# Editing an antibody Fv against an archaeal DUF2769 protein

The target is a DUF2769 domain-containing protein from Archaea, possibly a single domain of it: MKVLEKGCSIDSRDRWVEDDERNFRECYCPGCPTHNECMKAGGEKLYCARQTSRCEIVRRGCECGECTVAIRARLSLNYYCQDGPARF

Our starting binder is an antibody Fv, with heavy and light variable domains: VH: QVQLVQSGAEVKKPGSSVKVSCKASGGTSDYFFFIWVRQAPGQGLEWMGRIYFINGIINYAQKFQGRVTITADKSTTTAYMELSSLRSEDTAVYYCARKVITPTGRISVDWGQGTLVTVSS VL: DIQMTQSPSTLSASVGDRVTITCRASQSVKNRLAWYQQKPGKAPKLLIYKASNLASGVPSRFSGSGSGTEFTLTISSLQPDDFATYYCQQDYGGTKTFGQGTKLEIK

The site on the target combines helical residues, including Y28, G31, G65, E66, I71 and R72, with loop residues, including P33, E63 and the stretch from R74 to Y79. Numbering runs sequentially along each chain rather than following an antibody scheme.

All the structures and outcomes that follow are computed predictions, and none has been measured. We compare each variant with the parent sequence, meaning the best design so far.

## Light-chain R32Y

We begin in CDR-L1, where R32Y ranks far lower than the parent sequence. The arginine lies against target Y28 and engages E66 through a salt bridge and a backbone hydrogen bond. Tyrosine gives up the charge, a plausible cause, but this variant cannot be placed reliably, so its contacts are unknown.

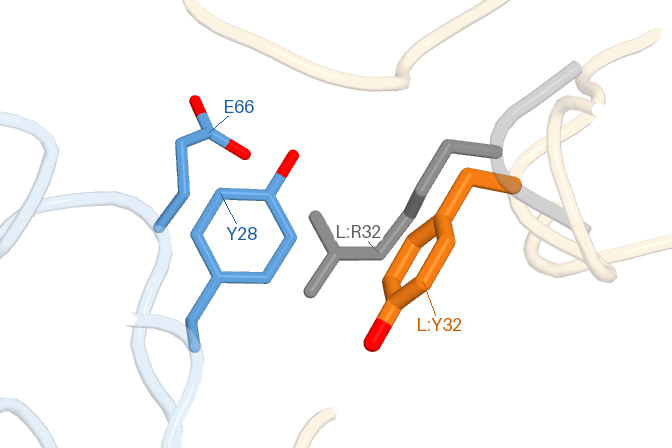
Light-chain R32Y near target Y28 and E66, with the old side chain gray, the new one orange and target residues blue. These views use one predicted model apiece and draw its polar contacts as dashes; the text goes by what most predictions agree on, which may be fewer bonds.

## Light-chain G94V

In CDR-L3, G94V is computed to be unfavorable. Glycine only grazes target P33 and E63. Valine settles against P33, but heavy-chain N59 loses its hydrogen bond to E63, and contacts with target Y79 and G31 go too. The added bulk may shift the fit.

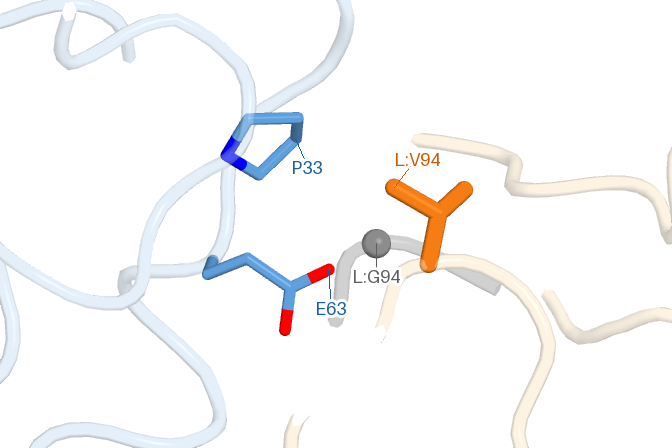
Light-chain G94V with target P33 and E63.

## Heavy-chain N55S

N55S, in CDR-H2, leaves the ranking about where it was. Asparagine hydrogen-bonds to the backbone of target L77, whereas serine just brushes S76 and N78. That bond seems dispensable, at least with a small polar replacement.

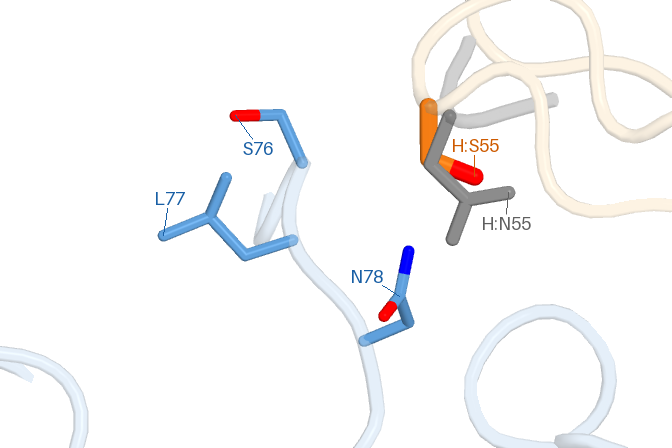
Heavy-chain N55S beside target S76, L77 and N78.

## Heavy-chain Y31I

For Y31I in CDR-H1, the computed effect is neutral. Tyrosine rests on target R74 and hydrogen-bonds to its backbone. Isoleucine gives up the bond but touches both I71 and R74, while heavy-chain I57 loses target Y79. The new nonpolar contact may offset the losses.

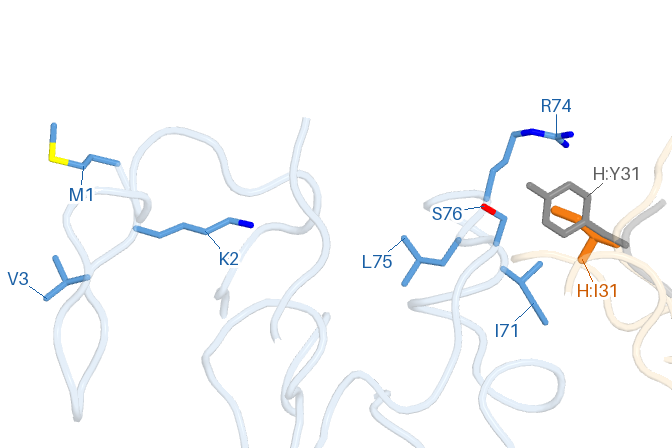
Heavy-chain Y31I among target residues including I71 and R74.

## Light-chain K96R

K96R, in CDR-L3, is computed to be favorable. Lysine forms a salt bridge with target E63 alone; arginine, with its longer reach and broad guanidinium group, engages E66 as well. Nearby, light-chain G93 takes over from Y92 in hydrogen-bonding to target Y28, and gains a backbone bond with G31. Spanning the glutamates probably drives the gain, and R96 joins the parent sequence.

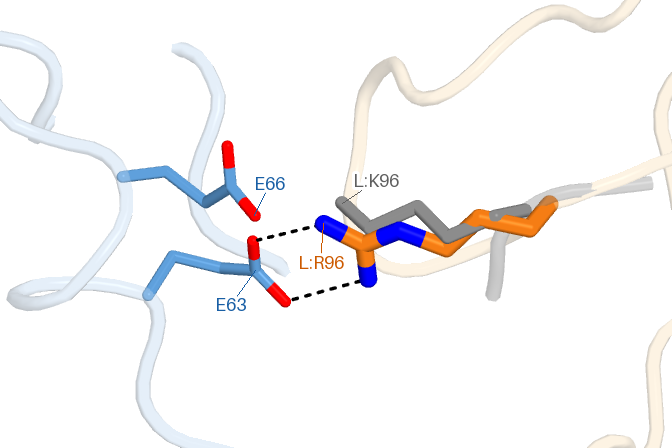
Light-chain K96R with target E63 and E66.

## Heavy-chain R50K

Exchanging arginine for lysine in CDR-H2, R50K, ranks lower. Lysine keeps the salt bridges to target E63 and E66, but loses arginine's close packing against E66, and the bond between light-chain G93 and target G31 disappears. Shape seems to matter alongside charge.

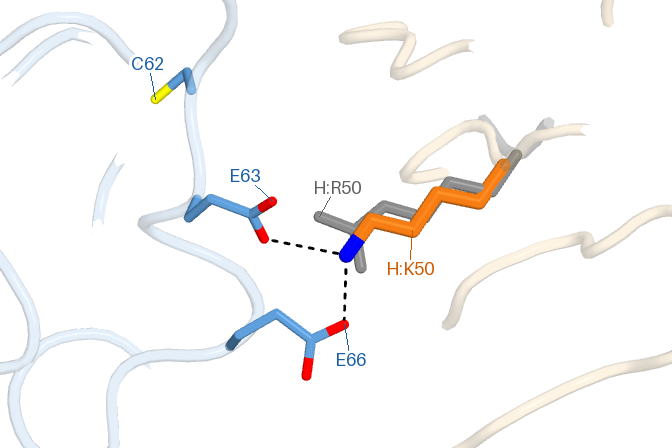
Heavy-chain R50K near target C62, E63 and E66.

## Heavy-chain P103H

In CDR-H3, the calculation finds P103H unfavorable. Proline sits at the fringe of target I71 and R72, and histidine makes fuller contact with R72. The contacts don't explain the decline; perhaps the loop depends on proline's rigidity.

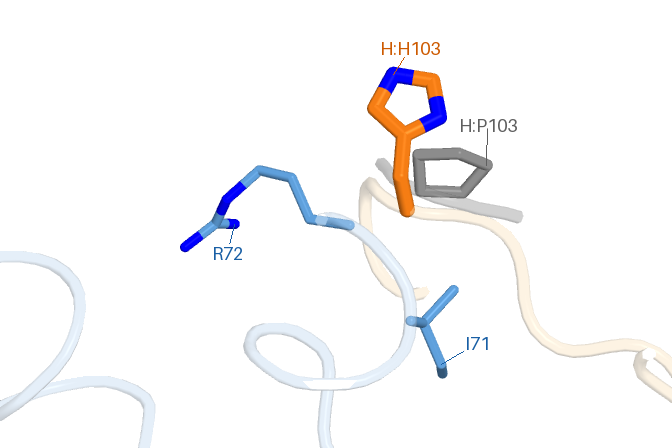
Heavy-chain P103H beside target I71 and R72.

## Light-chain R32L

Back in CDR-L1, R32L ranks below the parent sequence. Leucine keeps arginine's contact with target Y28 but cannot form the salt bridge to E66. CDR-L3 rearranges its contacts with Y28, and heavy-chain P103 closes on target I71 and R72. Nonpolar contact apparently cannot replace the charge.

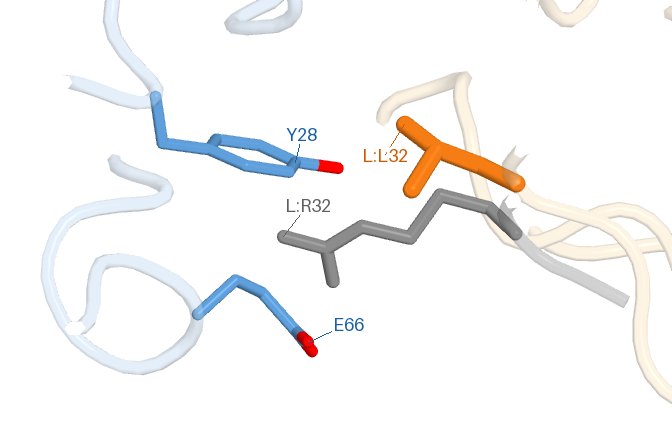
Light-chain R32L with target Y28 and E66.

## Light-chain R32T

R32T is computed to be unfavorable. The short threonine loses the salt bridge to target E66 and scarcely reaches Y28, while light-chain Y92 and G93 also let go of Y28. Aromatic, aliphatic and polar replacements all lack a positive charge, which suggests this is what the position needs.

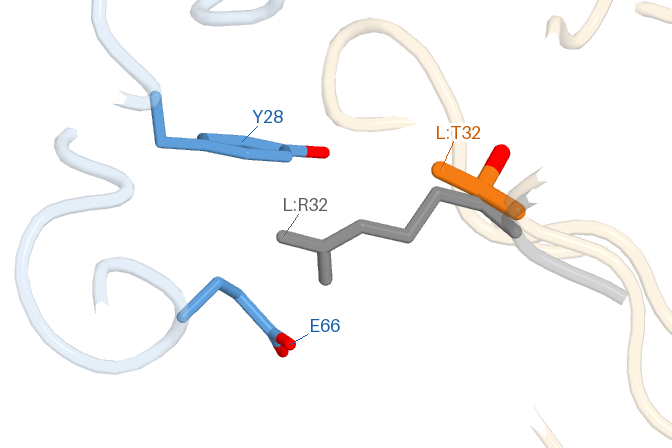
Light-chain R32T with target Y28 and E66.

## Heavy-chain Y52N

With Y52N in CDR-H2, the design ranks much lower. The tyrosine ring lies over target G65, where the absence of a side chain lets a flat group approach the helix backbone. Asparagine hardly reaches it, and heavy-chain N55 loses its bond to target L77. Heavy-chain Y31 gains contacts with target I71 and L75, but these seem a poor substitute for covering G65.

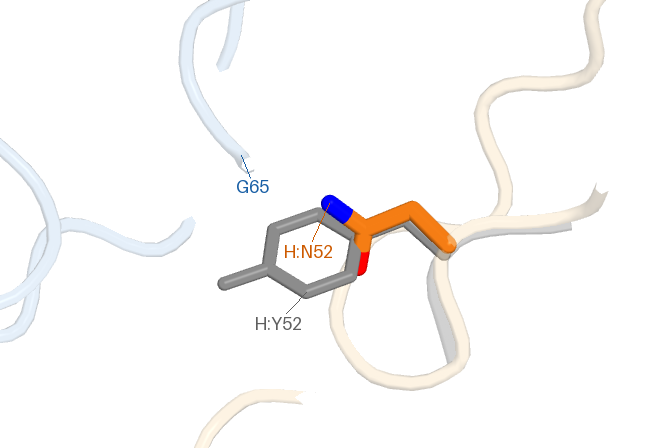
Heavy-chain Y52N over target G65.

## Heavy-chain N55V

N55V comes out as unfavorable. Valine trades the hydrogen bond to target L77 for contact with S76, L77 and N78, while heavy-chain I57 slips off N78 and R50 packs less closely against target E66. Serine lost the same bond without a penalty, so the likelier problem is a branched, nonpolar group beside this loop.

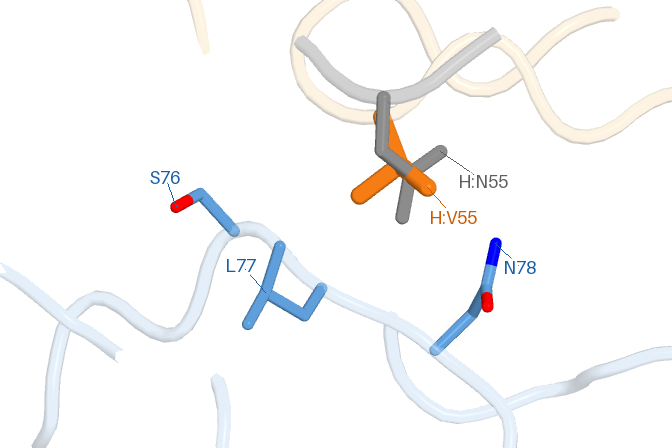
Heavy-chain N55V beside target S76, L77 and N78.

## Heavy-chain F33L

F33L, in CDR-H1, lowers the ranking. Phenylalanine covers target G65 and E66; leucine retains only E66, and heavy-chain R50 loses its packing there. As with heavy-chain Y52, a ring appears to suit the surface at G65.

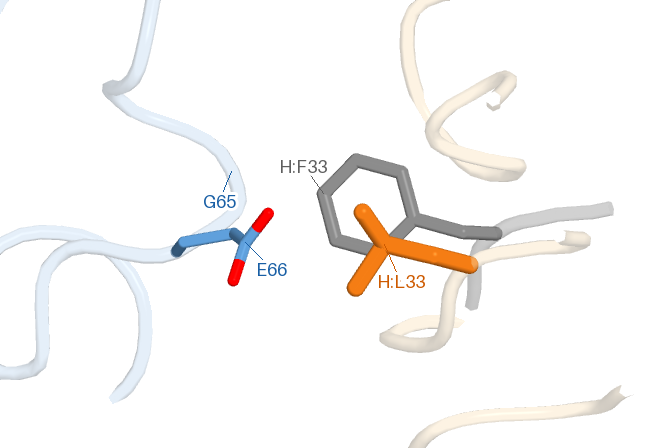
Heavy-chain F33L with target G65 and E66.

## Light-chain G93N

In CDR-L3, G93N ranks higher than the parent sequence. Glycine makes backbone hydrogen bonds with target Y28 and G31. Asparagine keeps the one to G31 and adds side-chain contact with P33. Light-chain Y92 leaves Y28, while heavy-chain P103 settles against target I71 and R72. That P103 shift also occurs in lower-ranked variants, so reaching P33 while holding G31 is the likelier benefit. We carry N93 forward alongside R96.

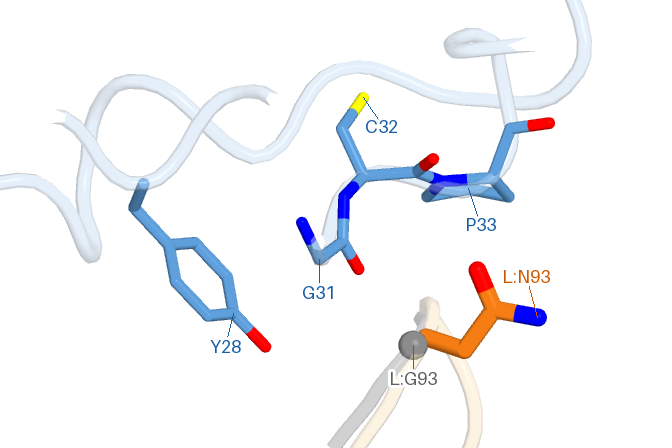
Light-chain G93N near target Y28, G31, C32 and P33.

## Light-chain R96K

Restoring lysine with R96K is computed to be strongly unfavorable. The salt bridge to target E63 survives, but the one to E66 is lost, and a regained bond from light-chain Y92 to target Y28 does not compensate. So arginine is preferred here with either glycine or asparagine at light-chain position 93.

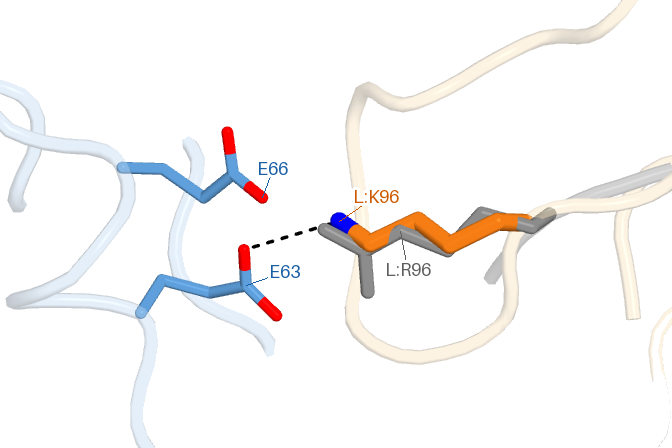
Light-chain R96K with target E63 and E66.

## Light-chain N93Y

N93Y ranks far below the parent sequence. Tyrosine lies against target G31 and P33, but the backbone hydrogen bond with G31 is gone. Contacts gained elsewhere with target C62, E66 and Y28 do not make up for it. The large ring may push the backbones out of register.

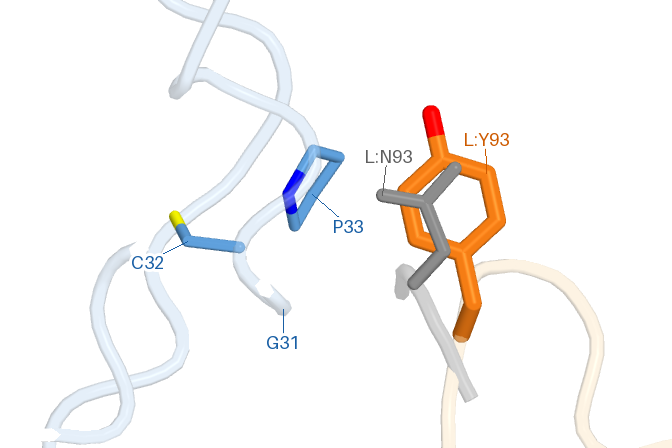
Light-chain N93Y near target G31, C32 and P33.

## Heavy-chain Y31M

Y31M makes no appreciable difference to the ranking. Like isoleucine, methionine exchanges tyrosine's hydrogen bond to target R74 for nonpolar contact spanning I71 and R74. This position seems to accept several sizable side chains, and tyrosine stays.

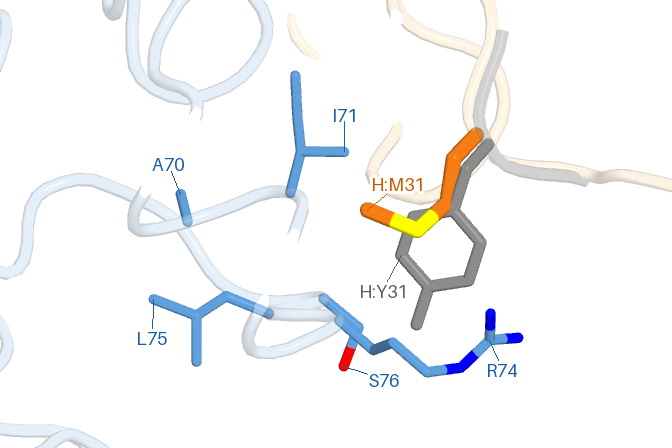
Heavy-chain Y31M among target residues including I71 and R74.

## Light-chain N93A

The computed effect of N93A is unfavorable. Alanine only skims target Y28, G31 and E63, losing both the G31 hydrogen bond and the P33 contact, despite gains elsewhere for heavy-chain I57 and light-chain R32. Since tyrosine also loses that bond, size is probably not the whole story. Glycine and asparagine both tolerate unusual backbone angles, which may help them pair with G31.

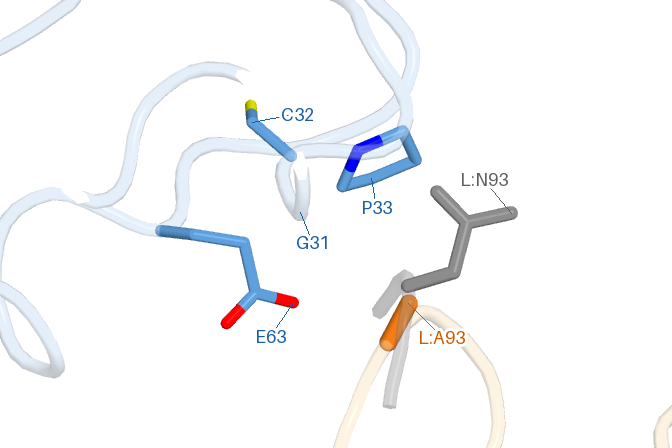
Light-chain N93A near target G31, C32, P33 and E63.

## Heavy-chain Y31P

Y31P ranks lower. Proline loses tyrosine's hydrogen bond and most of its contact with target R74, although heavy-chain S29 picks up a bond to that residue. Isoleucine and methionine manage without tyrosine's bond, so the cost probably comes from proline's short reach or its constraint on the loop.

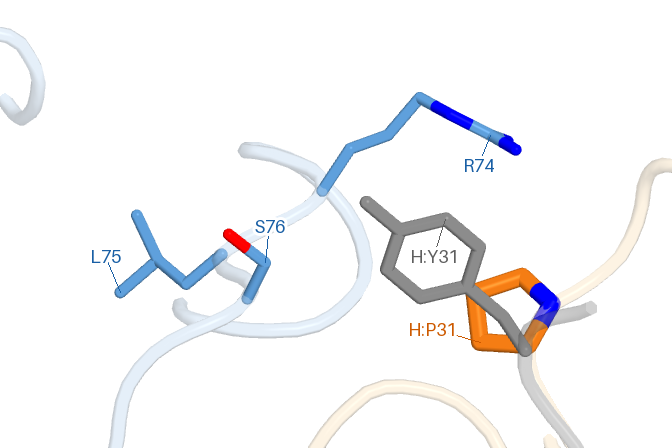
Heavy-chain Y31P beside target R74, L75 and S76.

## The final design and what this target wants

The best design carries light-chain K96R and G93N: VH: QVQLVQSGAEVKKPGSSVKVSCKASGGTSDYFFFIWVRQAPGQGLEWMGRIYFINGIINYAQKFQGRVTITADKSTTTAYMELSSLRSEDTAVYYCARKVITPTGRISVDWGQGTLVTVSS VL: DIQMTQSPSTLSASVGDRVTITCRASQSVKNRLAWYQQKPGKAPKLLIYKASNLASGVPSRFSGSGSGTEFTLTISSLQPDDFATYYCQQDYNGTRTFGQGTKLEIK

It ranks far higher than the starting design, and its predicted interface is moderately confident.

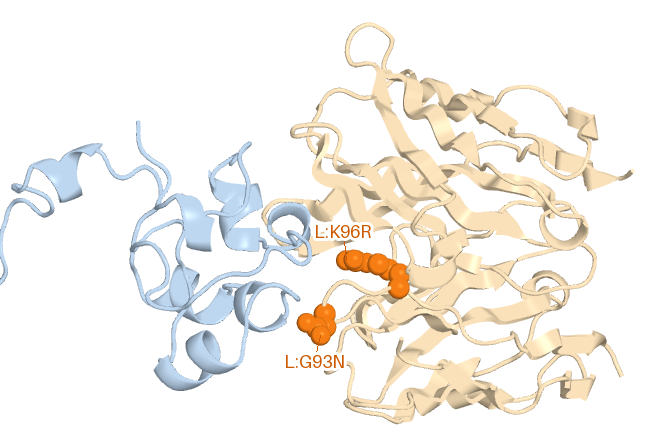
The final complex, with the target pale blue, the binder pale orange and side chains that differ from the start as orange spheres.

Above all, the predictions favor positive charge around target E63 and E66. Arginine is preferred to lysine at light-chain 96 and heavy-chain 50, where it engages both glutamates. Light-chain R32 reaches E66 while resting on target Y28, and heavy-chain K99, never varied, also pairs with E66.

Next to this charged center, the predictions favor aromatic rings over target G65, supplied by heavy-chain F33 and Y52. In CDR-L3, they favor asparagine at 93, which holds the target backbone at G31 and touches P33, and glycine over valine at 94. Heavy-chain 103 does better as proline than as histidine.

The edges allow more freedom: heavy-chain 31 accepts tyrosine, isoleucine or methionine, and heavy-chain 55 accepts asparagine or serine. For predicted binding, avoid proline at the former and valine at the latter, and avoid removing the charges facing E66, shrinking the rings over G65 or breaking the backbone bond with G31.